A lone tryptophan stands out from a helix of the target, a plasmid stabilization system protein from Planctomycetia. Beside it runs a nonpolar strip, bordered by arginines and glutamates, which a 65-residue minibinder covers with its first and third helices.

Target sequence: MNVVRLLARARWDLVEAVAYLAERSEKAARRFRVEADETFQRLAAMPGMGARFKAEDPALAGLRYAPISARYRKYVAFYRPIPDGIEVIRVLHGARDIRTALAEEFDAGEEGGDELAP

Starting binder: MSEEEEKRRKLNKRLIRMIEKFMKENKSPEFRRKAEEFIEILEQGRPYTVDEAWDRVDFFLSYPR

Co-folded model of the target and the binder:
């Protein structure tokens, strides 16, 4: 059995991506959601499949990445292998400063992305 | 208004628009009730967690037409 663990920040990233895509097309939003799941399952089955994210920060050691799909290649999943699958840390779009976005996740210390923001 | 509040307001508006589009496709009383419940939360700016948003978005995307 292959585990896909989506961290809170990755779930927010996906909610935001779906909402953005749905403004243009409900079909696109549904398709993105399905294709993201399919990719997460493939990565969970073969965690070494994504590229290594090269970082000097030890906190980012072992991080890998892969596009959500050919259709949604501007969305990139950042994940780590875990014993029975993967842990998805972020899903980031386009030309965002990826190193800064990932550093924010670490500095925030798994902040209450799960938790209510007032 | 803080930067975080503004980001939440923009997301809330996007979510409302998404749900309204889906309500045009689906006239089921169950779907509409769930959609109207979440729209009310979004319009009032009431707080919600990522789990609440995730589960509702997934419900709307997967609900049969």
């Amino acid at each position: 059995m292959n585990v896909v663990r989506l961290l809170a920040r990755a779930r927010w990233d996906l909610v935001e991506a779906v909402a953005y895509l749905a403004e243009r097309s409900e079909k696109a939003a549904r398709r993105f959601r399905v294709e993201a799941d399919e990719t997460f399952q493939r990565l969970a089955a073969m965690p070494g499949m994504g590229a290594r994210f090269k970082a000097e920060d030890p906190a980012l050691a072992g991080l890998r990445y892969a596009p959500i799909s050919a259709r949604y290649r501007k969305y990139v999943a950042f994940y780590r292998p875990i014993p029975d699958g993967i842990e998805v840390i972020r899903v980031l779009h386009g030309a965002r400063d990826i190193r800064t976005a990932l550093a924010e996740e670490f500095d925030a210390g798994e902040e209450g992305g799960d938790e209510l923001a007032p | 208004m803080s930067e975080e509040e503004e980001k939440r307001r923009k997301l809330n508006k996007r979510l409302i628009r998404m749900i309204e589009k889906f309500m045009k496709e689906n006239k089921s009383p169950e779907f509409r009730r769930k959609a109207e419940e979440f729209i009310e939360i979004l319009e009032q700016g009431r707080p919600y967690t990522v789990d609440e948003a995730w589960d509702r978005v997934d419900f709307f995307l997967s609900y049969p037409r």

Nothing here is measured in a lab: every structure is a prediction, and every effect is judged by computation. Each mutant carries a swap in the binder and is compared with the baseline, the best design so far.

## F22D

F22, in the binder's first helix, rests against the target's E26. To begin simply, what does F22D do to predicted affinity?

It reduces it, and the baseline stays as it is. The new aspartate puts a negative charge close to that of E26, so repulsion probably replaces a useful contact.

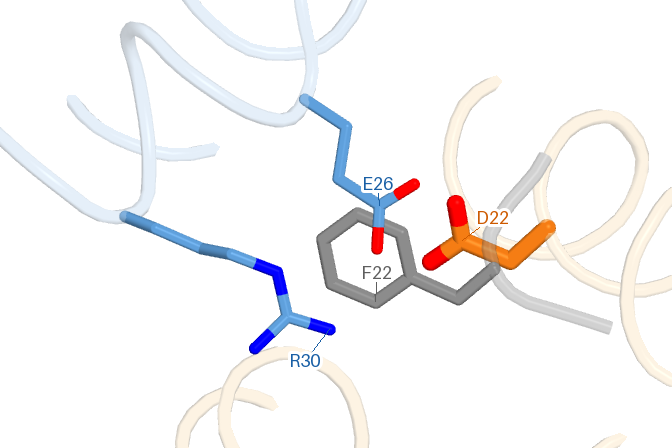
F22D near the target's E26 and R30, with the old side chain in gray, the new one in orange and target residues in blue. Throughout, dashed lines are the polar contacts of just the one model drawn; only those that persist from model to model count as bonds in the text.

## K13R

The binder's K13, also in the first helix, has no steady contact with the target. Is the K13R mutant predicted to bind less well than the baseline?

No, about as well, and the swap is not kept. Arginine preserves the positive charge and likewise finds no lasting partner, which likely explains the tie.

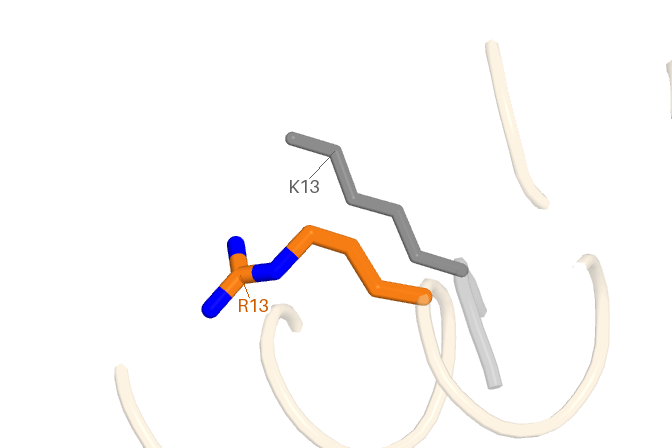
K13R, with no target residue near enough to draw.

## Y48V

Y48, in a binder loop, lies against the target's tryptophan, W12. Is Y48V something I'd regret ordering?

Probably, since predicted binding gets worse, so tyrosine stays. Valine only grazes W12, and other contacts shift, with the binder's V50 leaving the target's A8. The short, branched side chain seems to lack the reach to cover the tryptophan ring.

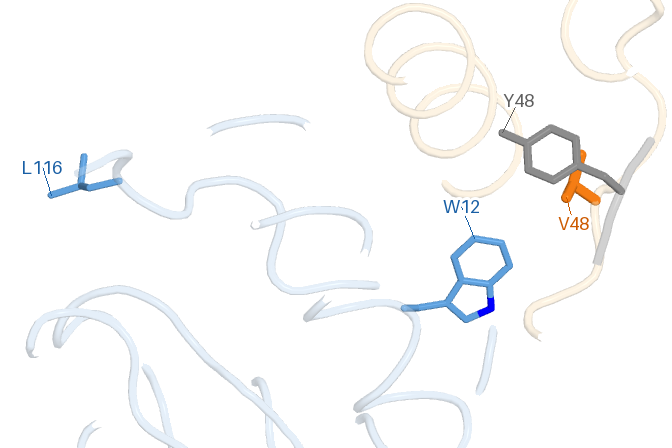
Y48V with the target's W12 and L116.

## F22L

The baseline still has F22 leaning on the target's E26. Could F22L boost predicted affinity?

No, it likely stays level, and phenylalanine remains. Leucine keeps the contact with E26. Taken with the aspartate result, this suggests that a nonpolar side chain suits the spot and need not be aromatic.

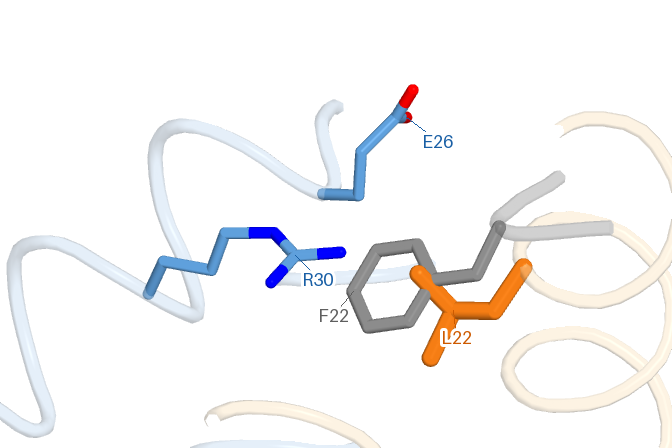
F22L beside the target's E26 and R30.

## V50A

V50, in the binder's third helix, touches the target's A8, R11 and W12. What does V50A do to modelled affinity?

It raises it, and this mutant becomes the baseline. Alanine still meets A8 and W12, while the binder's neighboring D51 now settles against R11. Farther off, the binder's K21 gains hydrogen bonds to the target backbone at A22 and E23, though these also appear with F22L, which brings no gain. A likelier explanation is that the smaller side chain lets the helix seat more comfortably.

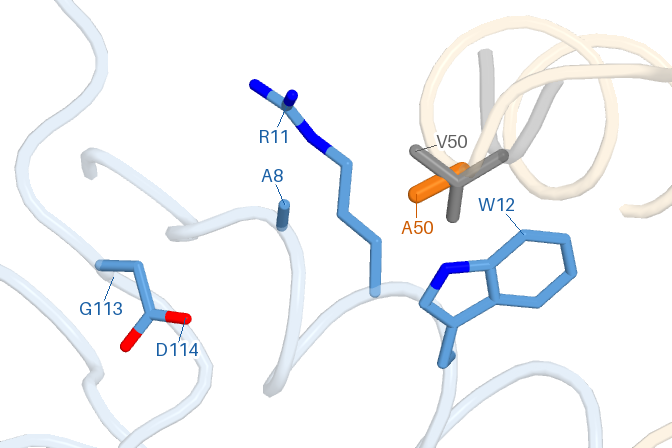
V50A among target residues including A8, R11 and W12.

## L61Q

Farther along the third helix, the binder's L61 nestles among the target's V18, A29, R30 and R33. Is the L61Q mutant expected to bind less well than the V50A baseline?

Yes, far less well, so leucine stays. Glutamine keeps touching the arginines but loses V18 and A29. Its polar amide is presumably a poor match for the nonpolar part of this pocket.

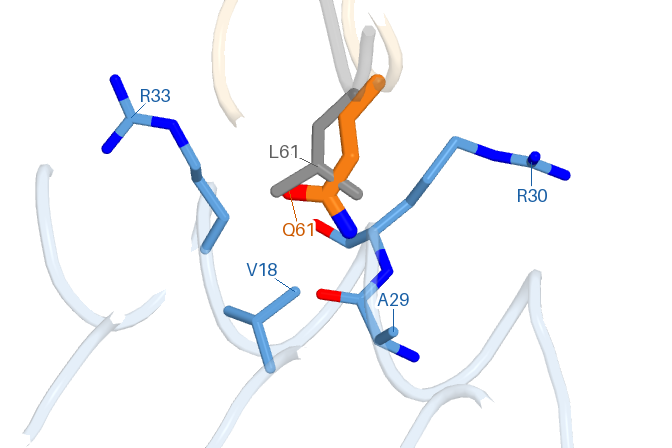
L61Q with the target's V18, A29, R30 and R33.

## A50M

The binder's A50 now sits against the target's A8 and W12. Would I regret ordering A50M?

Very probably: predicted binding gets far worse, and alanine is retained. Methionine touches W12 but loses A8, and the binder's D51 no longer lies against the target's R11. With alanine ahead of both valine and methionine, the simplest reading is that there is little room here.

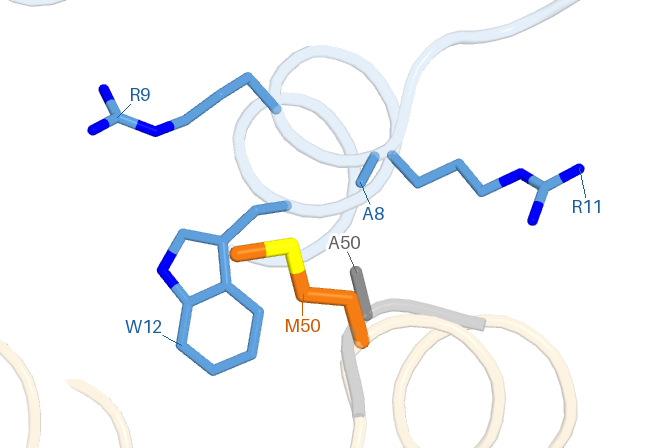
A50M with the target's A8, R9, R11 and W12.

## K21R

K21, in the binder's first helix, hydrogen-bonds to the target backbone at A22 and E23 and touches the target's E26. Could K21R strengthen binding in the model?

No, it likely stays level, and the baseline is unchanged. Arginine keeps only the bond to A22, and the salt bridge from the binder's E25 to the target's R30 disappears. The lost contacts appear to be dispensable, or are offset by a new one between the binder's R65 and that same R30.

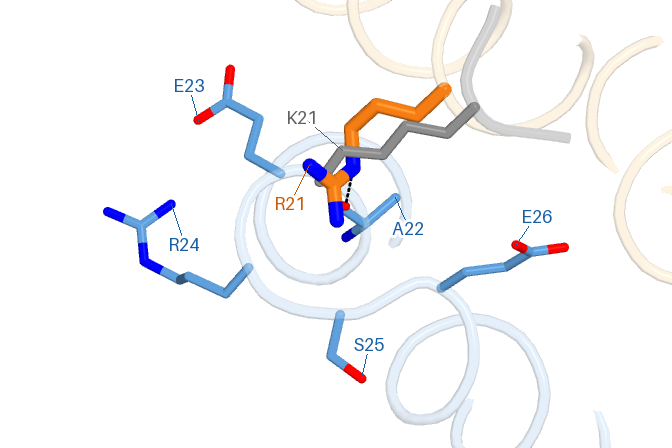
K21R alongside the target stretch from A22 to E26.

## R14K

R14, in the binder's first helix, lies against the target's E23 and forms a salt bridge with it. What does R14K do to computed affinity?

It leaves it about the same, so arginine stays. Lysine still touches E23 but without the salt bridge, while a new bridge joins the binder's D55 to the target's R11. Either the original pairing matters little or the new one makes up for it.

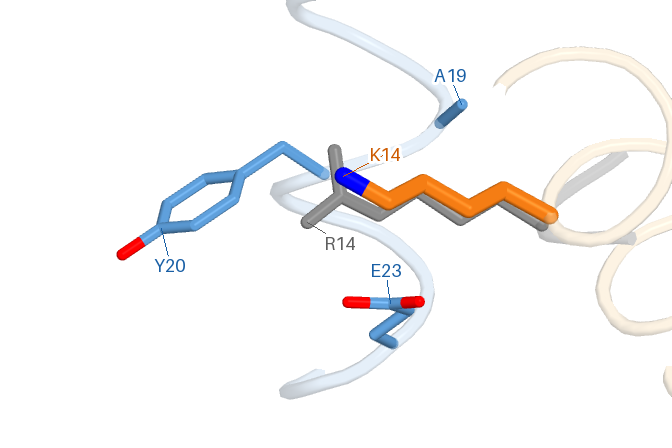
R14K with the target's A19, Y20 and E23.

## W54L

W54, in the binder's third helix, spreads across the target's L6, R11, L14 and V15. Is the W54L mutant predicted to bind less well than the baseline?

No, it is predicted to bind better, and V50A/W54L becomes the baseline. Leucine gives up L6 but holds on to R11, L14 and V15. The contacts alone don't explain the gain, though a compact nonpolar side chain may fit this patch more easily than a broad, rigid ring.

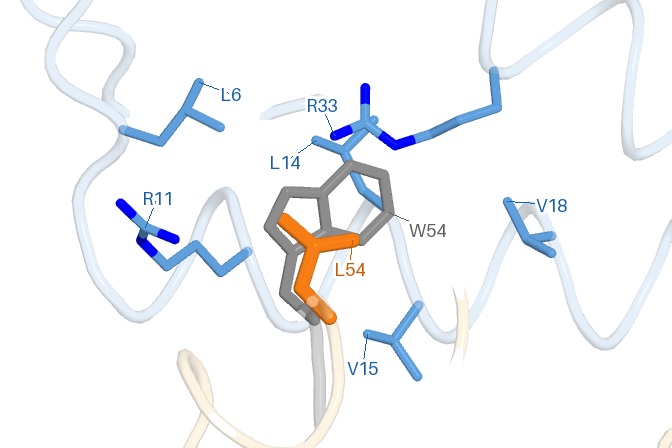
W54L among the target's L6, R11, L14, V15, V18 and R33.

## Y48L

Back in the binder's loop, Y48 still covers the target's W12. Is Y48L an order I'd regret?

Not really, as predicted binding is about unchanged, though the swap is not carried forward. Leucine maintains the contact with W12 that valine all but loses. Enough reach and nonpolar surface therefore seem to matter more than tyrosine's ring or hydroxyl.

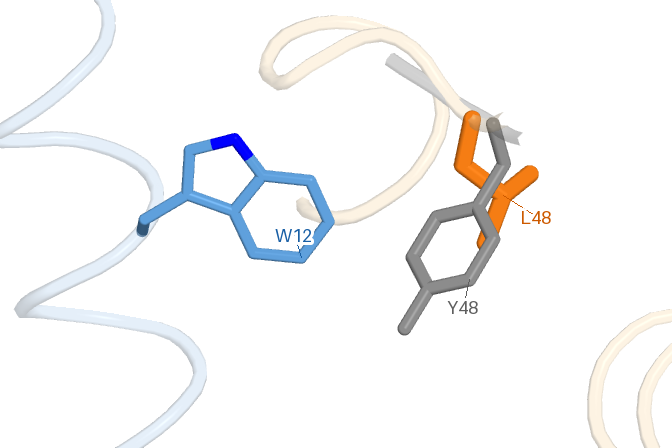
Y48L next to the target's W12.

## L15Y

L15, in the binder's first helix, meets the target's V15 and A19. Could L15Y boost the expected affinity?

No, it likely reduces it, and leucine is kept. Tyrosine touches V15 but loses A19, and the binder's L11 also parts from the target's V15. The larger, polar-tipped ring probably fits poorly against these small nonpolar residues, and new contacts by the binder's M18 and K21 do not appear to compensate.

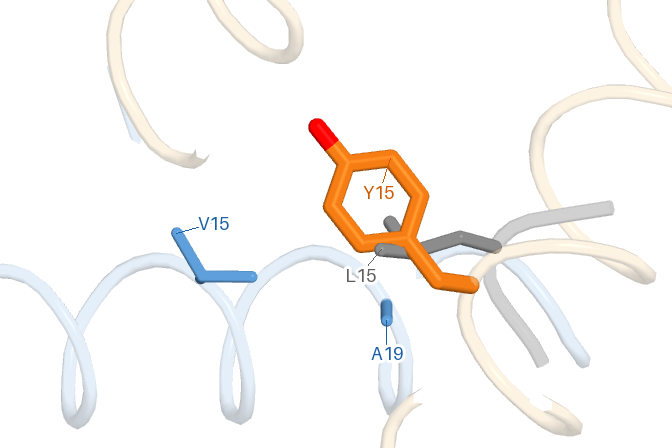
L15Y facing the target's V15 and A19.

## L54E

The binder's L54 rests on the target's R11, L14 and V15. What does L54E do to predicted affinity?

It lowers it, so the baseline keeps leucine. Glutamate forms salt bridges with the target's R11 and R33 but loses L14 and V15. Covering that nonpolar patch, as leucine and tryptophan both do, is apparently worth more than pairing with the charges at its rim.

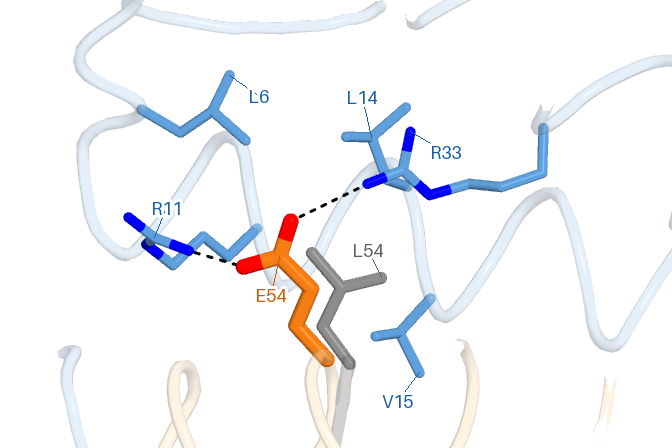
L54E with the target's L6, R11, L14, V15 and R33.

## R65Q

R65, at the binder's tail, makes a salt bridge with the target's E26 but also sits near its positively charged R30. Does the R65Q mutant bind less well in the model?

No, about as well, and the baseline stands. Glutamine merely brushes R30. Removing the charge takes away both an attraction and a repulsion, which may roughly cancel.

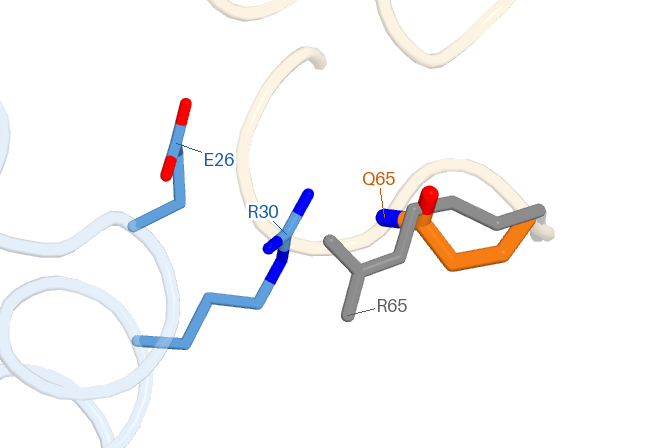
R65Q near the target's E26 and R30.

## E4K

E4, early in the binder's first helix, has no lasting partner on the target. Would I be sorry to have ordered E4K?

Not especially: computed binding holds steady, and glutamate stays. Lysine makes no stable contact either, so the position is probably too far from the interface for a charge reversal to register.

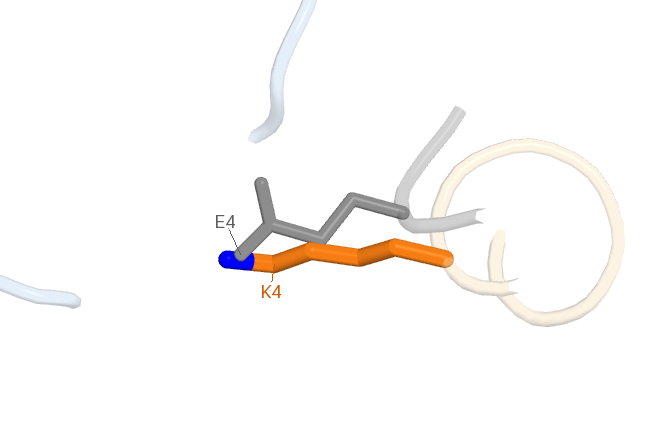
E4K, with no target residue close enough to show.

## D51E

D51, in the binder's third helix, lies against the target's R11 and forms a salt bridge with it. Could D51E improve predicted binding?

No, it likely stays level, and aspartate remains. The longer glutamate still touches R11 but drops the salt bridge, which suggests that this charge pair is not essential.

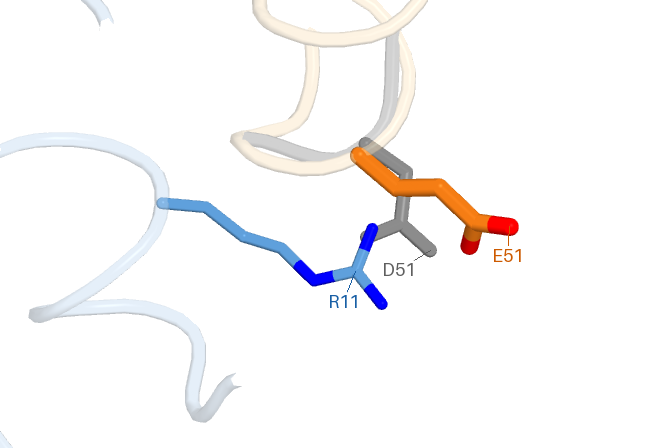
D51E beside the target's R11.

## T49S

T49, in the loop leading into the binder's third helix, only skims the target's W12. What does T49S do to modelled affinity?

It leaves it essentially alone, and the swap is not kept. Serine skims W12 just as lightly, so threonine's extra methyl group seems to add little.

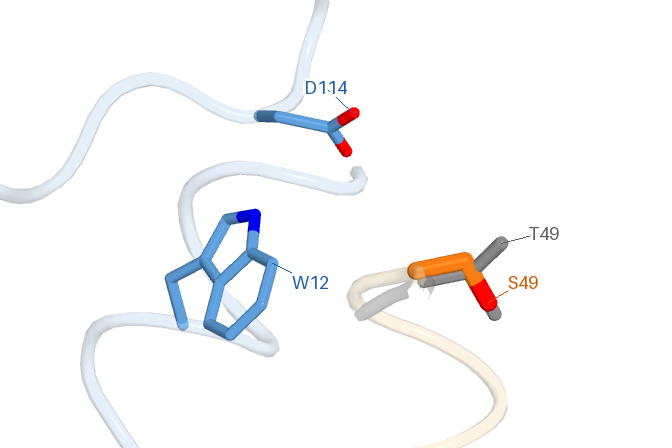
T49S with the target's W12 and D114.

## What does this target want from a binder?

The best design overall is V50A/W54L, which is predicted to bind far better than the starting binder and has a confidently modelled interface.

Its sequence: MSEEEEKRRKLNKRLIRMIEKFMKENKSPEFRRKAEEFIEILEQGRPYTADEALDRVDFFLSYPR

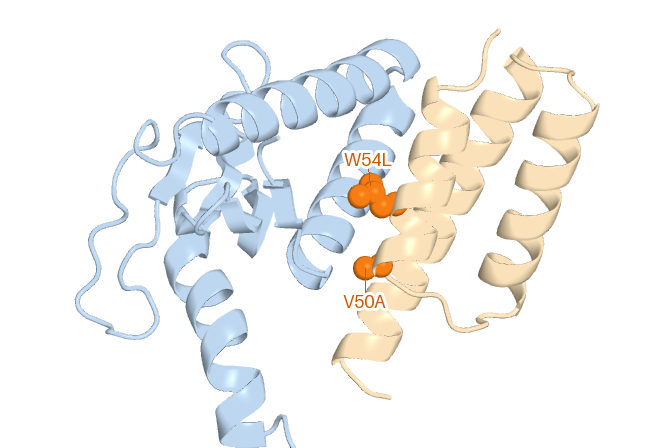
The whole final complex, with the target in pale blue, the binder in pale orange and the side chains changed by V50A/W54L as orange spheres.

The predictions favor nonpolar side chains sized to fit the strip running from the target's W12 through V15 to V18 and A19. On the binder's third helix, that means a small alanine at 50, leucine at 54 over the target's L14 and V15, and leucine at 61 reaching the target's V18 and A29. Binder position 48 does best with enough reach to cover the target's W12, as tyrosine or leucine provides. On the first helix, leucine suits position 15, and either phenylalanine or leucine suits 22.

The swaps at the binder's charged positions 14, 21, 51 and 65 make little predicted difference, as do those at 4, 13 and 49, which have little or no contact with the target. The predictions most strongly disfavor a bulky residue at binder position 50 and a polar one at 61. They also argue against a short side chain at 48, a large ring at 15, a negative charge at 22 beside the target's E26, and trading nonpolar contact at 54 for salt bridges.